# Side-chain swaps in a minibinder for a putative reductase

The target is a putative reductase from Corynebacterium.

Target sequence: MTSSAAAVFPGRADTHRTIDETFWTDIDDKLVTNYMRSKVVAERTAWDIIGKQAGTKLVTILPGAIFGPFMNGRRSSTELLFTSILRGAPSPKATYQAVDVRDLADLHILAMLDDRADGERFIAQPGEITMPQMARLLKDRLGEQGHKISTMTVPDFVIKVGARFNSAMAVMNTLIGMEHHYDTSKAQRLLGWGPRPIEDTVIDAATYTLENRAED

Starting binder sequence: GLHIMVDDNGNVALLLIMRLNEIAKLSPKSKIKVFAIDSKGVEEIDPDDVEAIKKALLGKTVRVFVDLPDKDGSIIHLELIYLPPKGSQ

Folding the sequences together gives this model.
Amino acid sequence: MTSSAAAVFPGRADTHRTIDETFWTDIDDKLVTNYMRSKVVAERTAWDIIGKQAGTKLVTILPGAIFGPFMNGRRSSTELLFTSILRGAPSPKATYQAVDVRDLADLHILAMLDDRADGERFIAQPGEITMPQMARLLKDRLGEQGHKISTMTVPDFVIKVGARFNSAMAVMNTLIGMEHHYDTSKAQRLLGWGPRPIEDTVIDAATYTLENRAED
Amino acid sequence: GLHIMVDDNGNVALLLIMRLNEIAKLSPKSKIKVFAIDSKGVEEIDPDDVEAIKKALLGKTVRVFVDLPDKDGSIIHLELIYLPPKGSQ
């Protein structure tokens, strides 16, 4: 089952705690959205029903932000993040816990084929990067294709106010000032999962977006 | 059997299907079948037809059945289930 890192989101409850697969989102936390609540309920329901059935094995994978080549033609908030940077939008100080879609697919295959995964949860967000760091990285690495990229930042209060009127800013507001610490090593230790560095993922995702973008 | 549900990310589902198809080509004992399901019925899709799979993932349920040989000669039976996101029609 593909769950979400929304099911291991600590909110503001404990910024000194290391979060691992034993943690569960408190659905009553002020920062927890209805989307996050739906993901907690879905995964807990799967454990309650499927995880208790004899002869059935359940594995859950909890991806963070899924970066990488956006091959499915479907516009996602993550793809829009990359197009915004490439068009020269200023960067909110949002922190992303991310995974390359190719590495995430590999993790699903490892979990399907390795009995050590049975009955386990795996956090799949091995990379941390802020939007300003992504913008700087892409501006430095894309040469002329990155000339429009801005290294200007957006003040946090603009995002906090705008979140009341704009759904994209509401999502961004959940990522501002986040000081969560995750232990994401379980899939690597148990299954030999080898995710690539986040910088490579960001560069590849932006490059694919540029090569496959219609105009605008 | 083993069931993998890729709930609402068509990009993950597409890459999973493509990688499982590549793995299946490594052995003549392997099989892969891809089905698209909607209100009109069930259609089998050629697992090599990436564009047909992309189109199906935009608005249909996609079920994939994979048989792979294990090291001991037994067959691993896998099922991938993709459910399209709400309002994807």
């Amino acid at each position: 089952m593909t769950s979400s890192a929304a099911a291991v989101f600590p909110g503001r409850a404990d910024t000194h705690r290391t979060i691992d697969e034993t943690f569960w989102t408190d659905i009553d936390d002020k920062l927890v959205t209805n989307y996050m609540r739906s993901k907690v309920v879905a995964e807990r329901t799967a454990w309650d029903i499927i995880g208790k059935q004899a002869g059935t094995k359940l594995v859950t994978i909890l991806p963070g932000a899924i970066f990488g080549p956006f091959m499915n033609g479907r516009r996602s908030s993550t793809e829009l993040l990359f197009t915004s940077i490439l068009r020269g939008a200023p960067s909110p100080k949002a922190t992303y816990q991310a995974v390359d879609v190719r590495d995430l697919a590999d993790l699903h295959i490892l979990a399907m084929l390795d009995d050590r995964a049975d009955g386990e949860r795996f956090i799949a967000q091995p990379g941390e990067i802020t939007m300003p760091q992504m913008a700087r990285l892409l501006k430095d690495r894309l040469g002329e294709q990155g000339h429009k990229i801005s290294t200007m930042t957006v003040p946090d209060f603009v995002i906090k106010v705008g979140a009341r009127f704009n759904s994209a800013m509401a999502v961004m507001n959940t990522l501002i000032g986040m000081e969560h610490h995750y232990d994401t090593s379980k899939a690597q230790r148990l299954l030999g999962w080898g995710p690539r560095p986040i910088e490579d993922t960001v560069i590849d995702a932006a490059t694919y977006t540029l090569e496959n973008r219609a105009e605008d | 059997g083993l069931h993998i549900m890729v709930d609402d990310n068509g990009n993950v589902a597409l890459l999973l299907i493509m990688r499982l198809n590549e793995i299946a080509k490594l052995s003549p004992k392997s099989k892969i079948k891809v089905f698209a399901i909607d209100s009109k019925g069930v259609e089998e899709i050629d697992p090599d037809d990436v564009e047909a799979i992309k189109k199906a993932l935009l608005g249909k349920t996609v079920r994939v059945f994979v048989d792979l040989p294990d090291k001991d000669g037994s067959i691993i039976h896998l099922e991938l289930i993709y459910l399209p996101p709400k309002g994807s029609q």

All structures and all effects of sequence changes described here are computed predictions, not measurements.

## The first strand

What does V6Y, in the binder's first strand, do?

Prediction: The swap is tolerated, and the starting sequence remains the working design. Valine and tyrosine both only graze target T2, so the larger ring finds little to pack against. Nearby, binder M5 loses its backbone hydrogen bonds to T2.

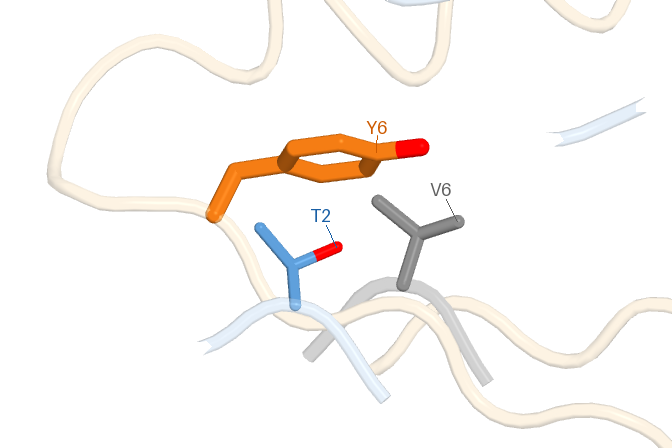
V6Y beside target T2, with the old binder overlaid on the new pose, the old side chain gray, the new one orange and target residues blue. The close-ups each come from a single predicted structure, whose polar contacts are dashed; the text counts only contacts that most of the models share.

## The first helix and the fifth strand

How do L16F and I23A fare together in the binder's first helix?

Prediction: The pair brings a large predicted loss. Binder L16 rests against target A105, H108 and I109, and I23 against I109, but the candidate cannot be placed reliably on the target. Phenylalanine may crowd the site, or alanine may remove useful packing; their effects cannot be separated.

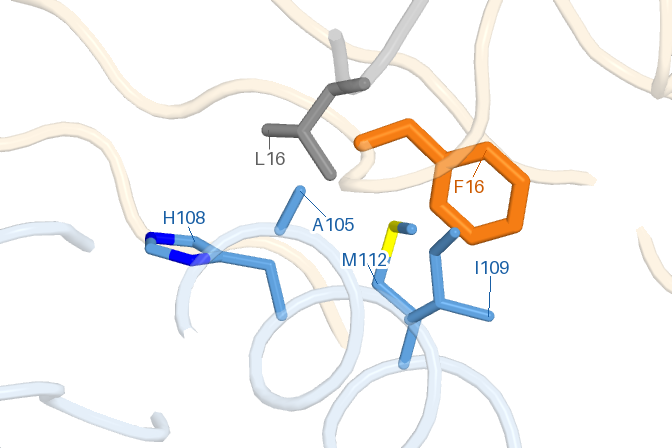
L16F, overlaid on the earlier pose, with target A105, H108, I109 and M112.

What about L16K alone?

Prediction: It is predicted to be severely damaging. Leucine's packing gives way to an uncertain binding mode, plausibly because lysine would bury a charge against the nonpolar target residues A105 and I109.

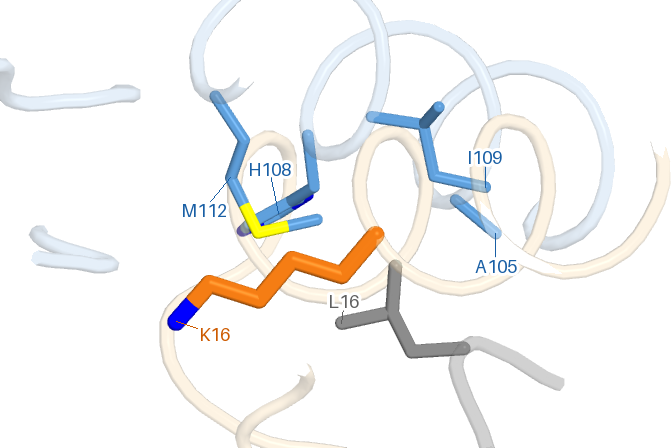
L16K, overlaid on the earlier pose, near target A105, H108, I109 and M112.

One turn along the helix, what follows from L20R?

Prediction: The predicted loss is large. Binder L20 lies against target M112, whereas the arginine candidate has no dependable placement. A charged group probably suits this greasy methionine surface poorly.

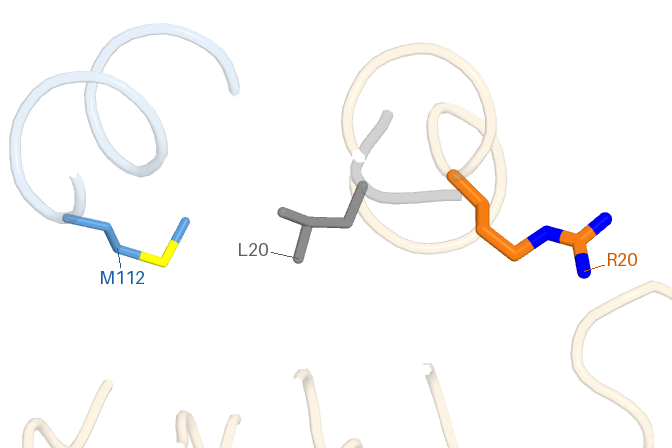
L20R beside target M112.

How does the neighboring swap R19Y fare?

Prediction: It is predicted to be damaging. Binder R19 forms a salt bridge with target D106 and leans on I109. With tyrosine the modelled complex becomes uncertain, perhaps because a neutral ring cannot replace the charge pairing.

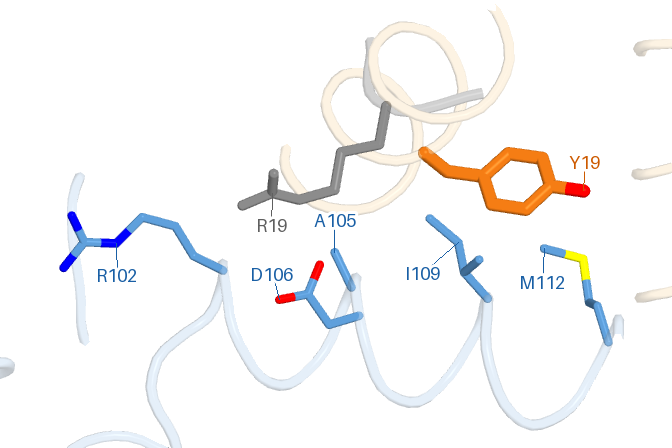
R19Y, overlaid on the earlier pose, with target R102, A105, D106, I109 and M112.

Earlier in the helix, what does V12I change?

Prediction: The result is about even. Isoleucine meets target L104 just as valine does, so its extra carbon brings no new packing partner.

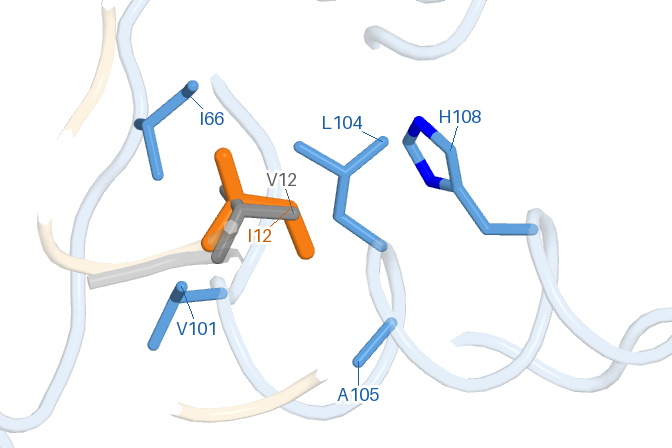
V12I among target I66, V101, L104, A105 and H108.

What happens with G73D in the binder's fifth strand?

Prediction: This swap is tolerated. Neither glycine nor aspartate keeps in contact with the target, which may be why the added charge matters little.

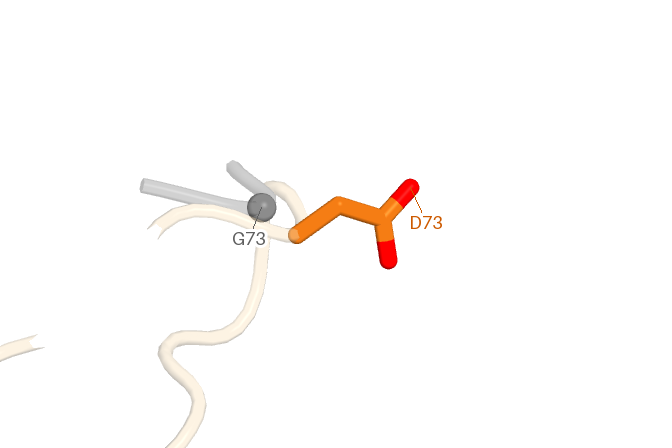
Binder swap G73D, with no target residue close enough to draw.

Back on the first helix, what does R19D do?

Prediction: A large predicted loss follows, and the working design is still the starting sequence. No reliable arrangement emerges for this candidate. Aspartate would replace the salt bridge to target D106 with like-charge repulsion, which could explain why it fares worse than tyrosine.

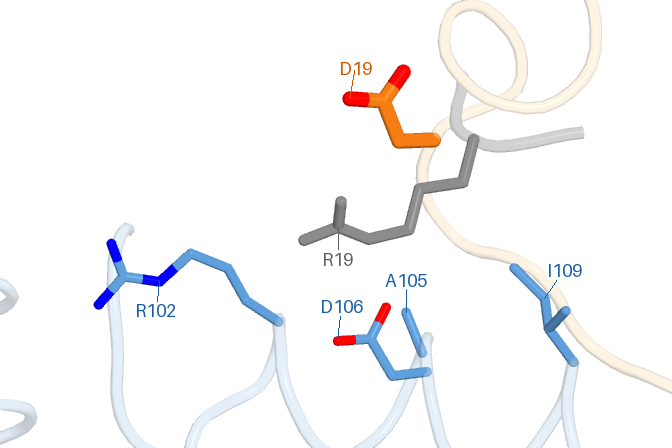
R19D, overlaid on the earlier pose, with target R102, A105, D106 and I109.

## The early turns of the helix and the preceding strand

What is the effect of L15Y in the first helix?

Prediction: It gives a large predicted gain and enters the working design. Leucine packs against target M71, V101 and R102. Tyrosine keeps those partners, reaches target P69 and hydrogen-bonds to its backbone. The likely benefit is a ring that preserves packing while delivering a hydroxyl to the target's loop. Elsewhere, binder I76 and L78 gain contact with target L113.

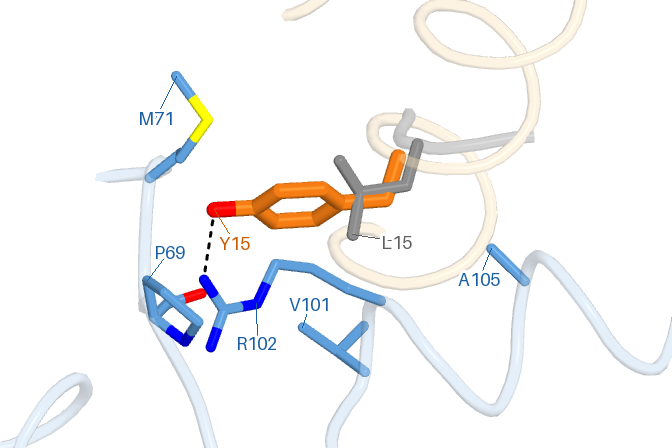
L15Y with target P69, M71, V101, R102 and A105.

With Y15 in place, how does V12L fare?

Prediction: The swap is predicted to be advantageous and is carried forward. In this background, valine touches target I66 and V101, while leucine spans V101, L104, A105 and H108. Isoleucine made no difference earlier, so leucine's branching farther from the backbone may fit the target helix better, although the two were tried in different backgrounds.

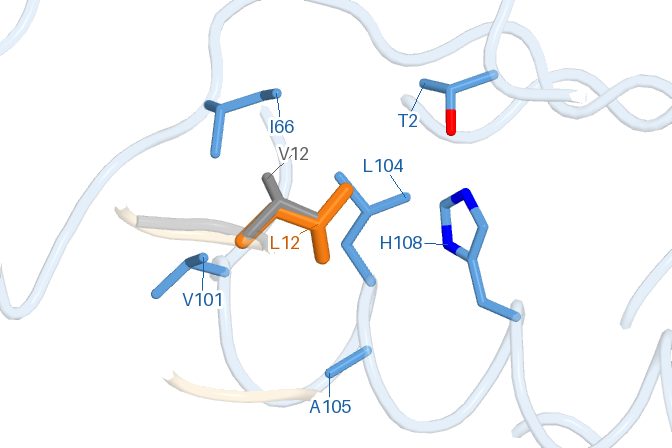
V12L with target T2, I66, V101, L104, A105 and H108.

What comes of pairing D7L in the first strand with L16V in the helix?

Prediction: Together they yield a predicted gain, and both join the working design. Binder position 7 skims target T2 before the swap, and T2 and H108 afterward. Binder V16 keeps leucine's partners, target A105 and I109, while binder N11 adds packing against target N72. These small changes do not clearly explain the gain, and neither swap can take the credit alone.

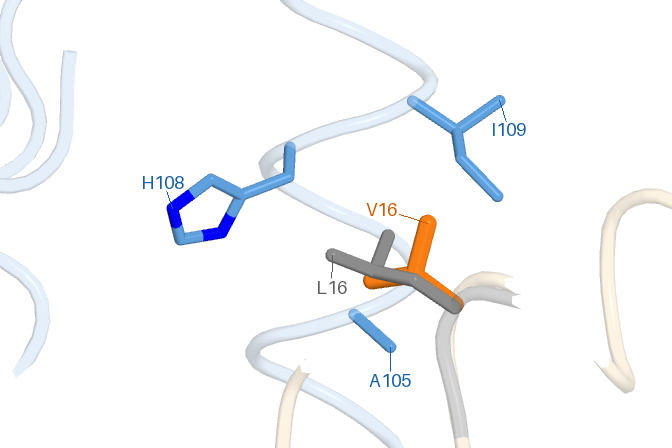
L16V against target A105, H108 and I109.

What if the binder's strand then takes L7T?

Prediction: The outcome is essentially unchanged, and L7 stays. Threonine still brushes target T2 but no longer H108, and binder L78 loses contact with target M112. Leucine itself seems unnecessary here, though removing the original aspartate may still have mattered.

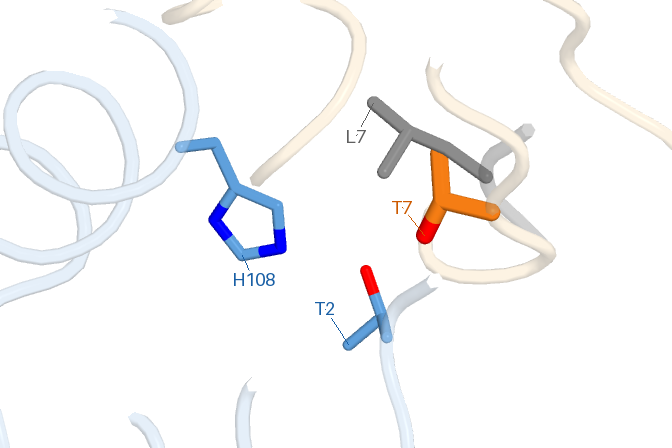
L7T near target T2 and H108.

## Along the target's loop

How does N11Q, in the binder's first helix, compare?

Prediction: It is tolerated but not adopted. Binder N11 hydrogen-bonds to the backbone of target P69, M71 and N72 and lies against F70 and N72. The longer glutamine keeps only the P69 bond and packs against F70, M71 and V101, so new packing may offset the lost bonds.

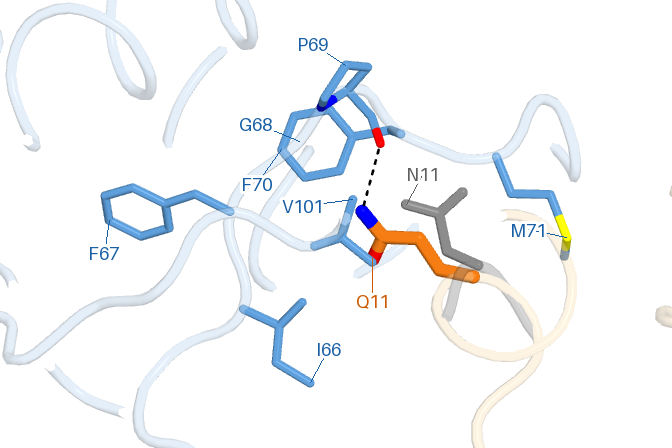
N11Q with target I66, F67, G68, P69, F70, M71 and V101.

What does an aromatic ring do there, in N11Y?

Prediction: There is no clear gain or loss, so N11 remains. Tyrosine shifts the hydrogen bonding to the backbone of target F67, G68 and P69, and sits against I66, P69, F70 and V101. Meanwhile binder L12 loses target V101 and binder Y15 loses target M71, suggesting an even trade.

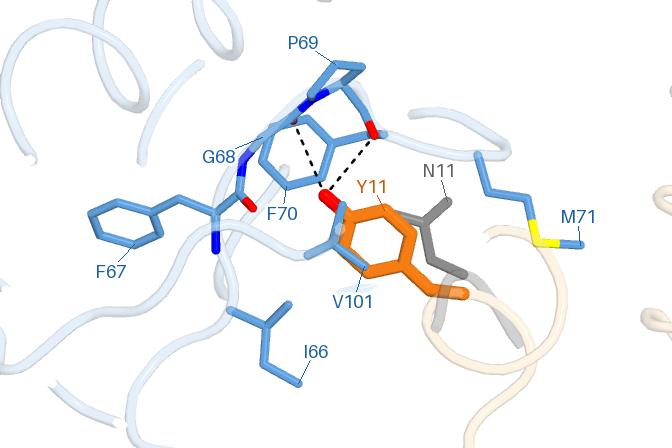
N11Y with target I66, F67, G68, P69, F70, M71 and V101.

How do L7M and N11M perform together?

Prediction: The candidate is about level with the working design, and neither swap is kept. Binder M7, like leucine, only grazes target T2 and H108. Binder M11 gives up asparagine's hydrogen bonds and packs against target I66, F70, N72 and V101. Those bonds appear dispensable here, though other changes, including a salt bridge from binder D8 to target K39, may compensate.

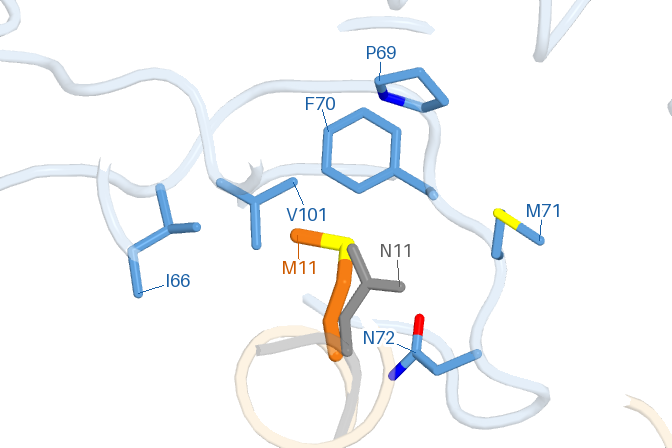
N11M with target I66, P69, F70, M71, N72 and V101.

What does S88R do in the binder's C-terminal loop?

Prediction: It is predicted to be neutral and is not carried forward. Serine lightly touches target R74, while arginine packs against it. Both arginines are positive, so repulsion may cancel any benefit from closer contact.

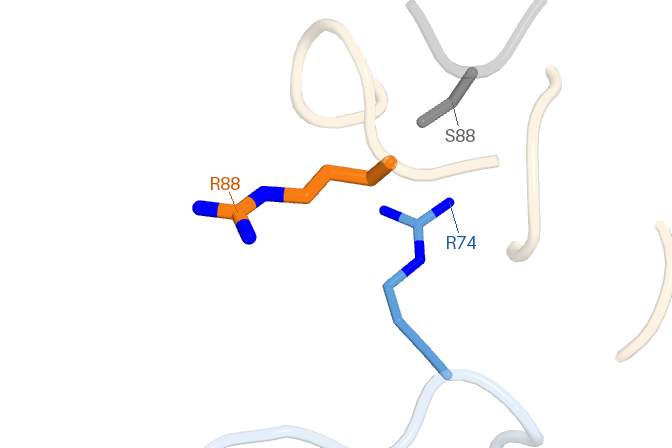
S88R beside target R74, with the old binder overlaid on the new pose.

## The whole interface

The best design overall carries D7L, V12L, L15Y and L16V, a large predicted gain over the start.

Final binder sequence: GLHIMVLDNGNLALYVIMRLNEIAKLSPKSKIKVFAIDSKGVEEIDPDDVEAIKKALLGKTVRVFVDLPDKDGSIIHLELIYLPPKGSQ

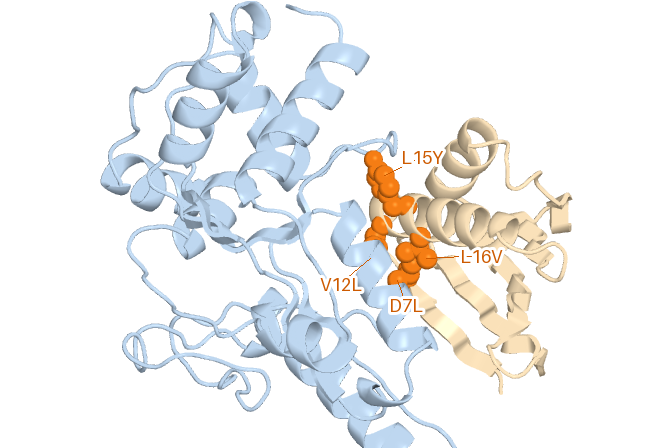
The final complex, with the target pale blue, the binder pale orange and side chains that differ from the start as orange spheres.

The predictions favor a binder whose first helix lays nonpolar side chains along the target helix from V101 to I109, with polar groups where partners await them. That means tyrosine at binder position 15 to reach the backbone of target P69, leucine at 12 for broad packing, and arginine at 19 to pair with target D106. Binder position 16 suits valine or leucine, and position 20 suits leucine.

Binder position 11 meets the target's loop but accepts amide, aromatic or methionine side chains. In the final model, binder M5, I76 and L78 cover target M112 and L113, while binder K54, L58 and P85 meet the loop from M71 to R74, though none of these is varied. The swaps tried at peripheral binder positions 6, 73 and 88 change little.

The predictions argue against a positive charge at binder position 16 or 20, against combining F16 with A23, and against giving up R19, especially for an acidic residue.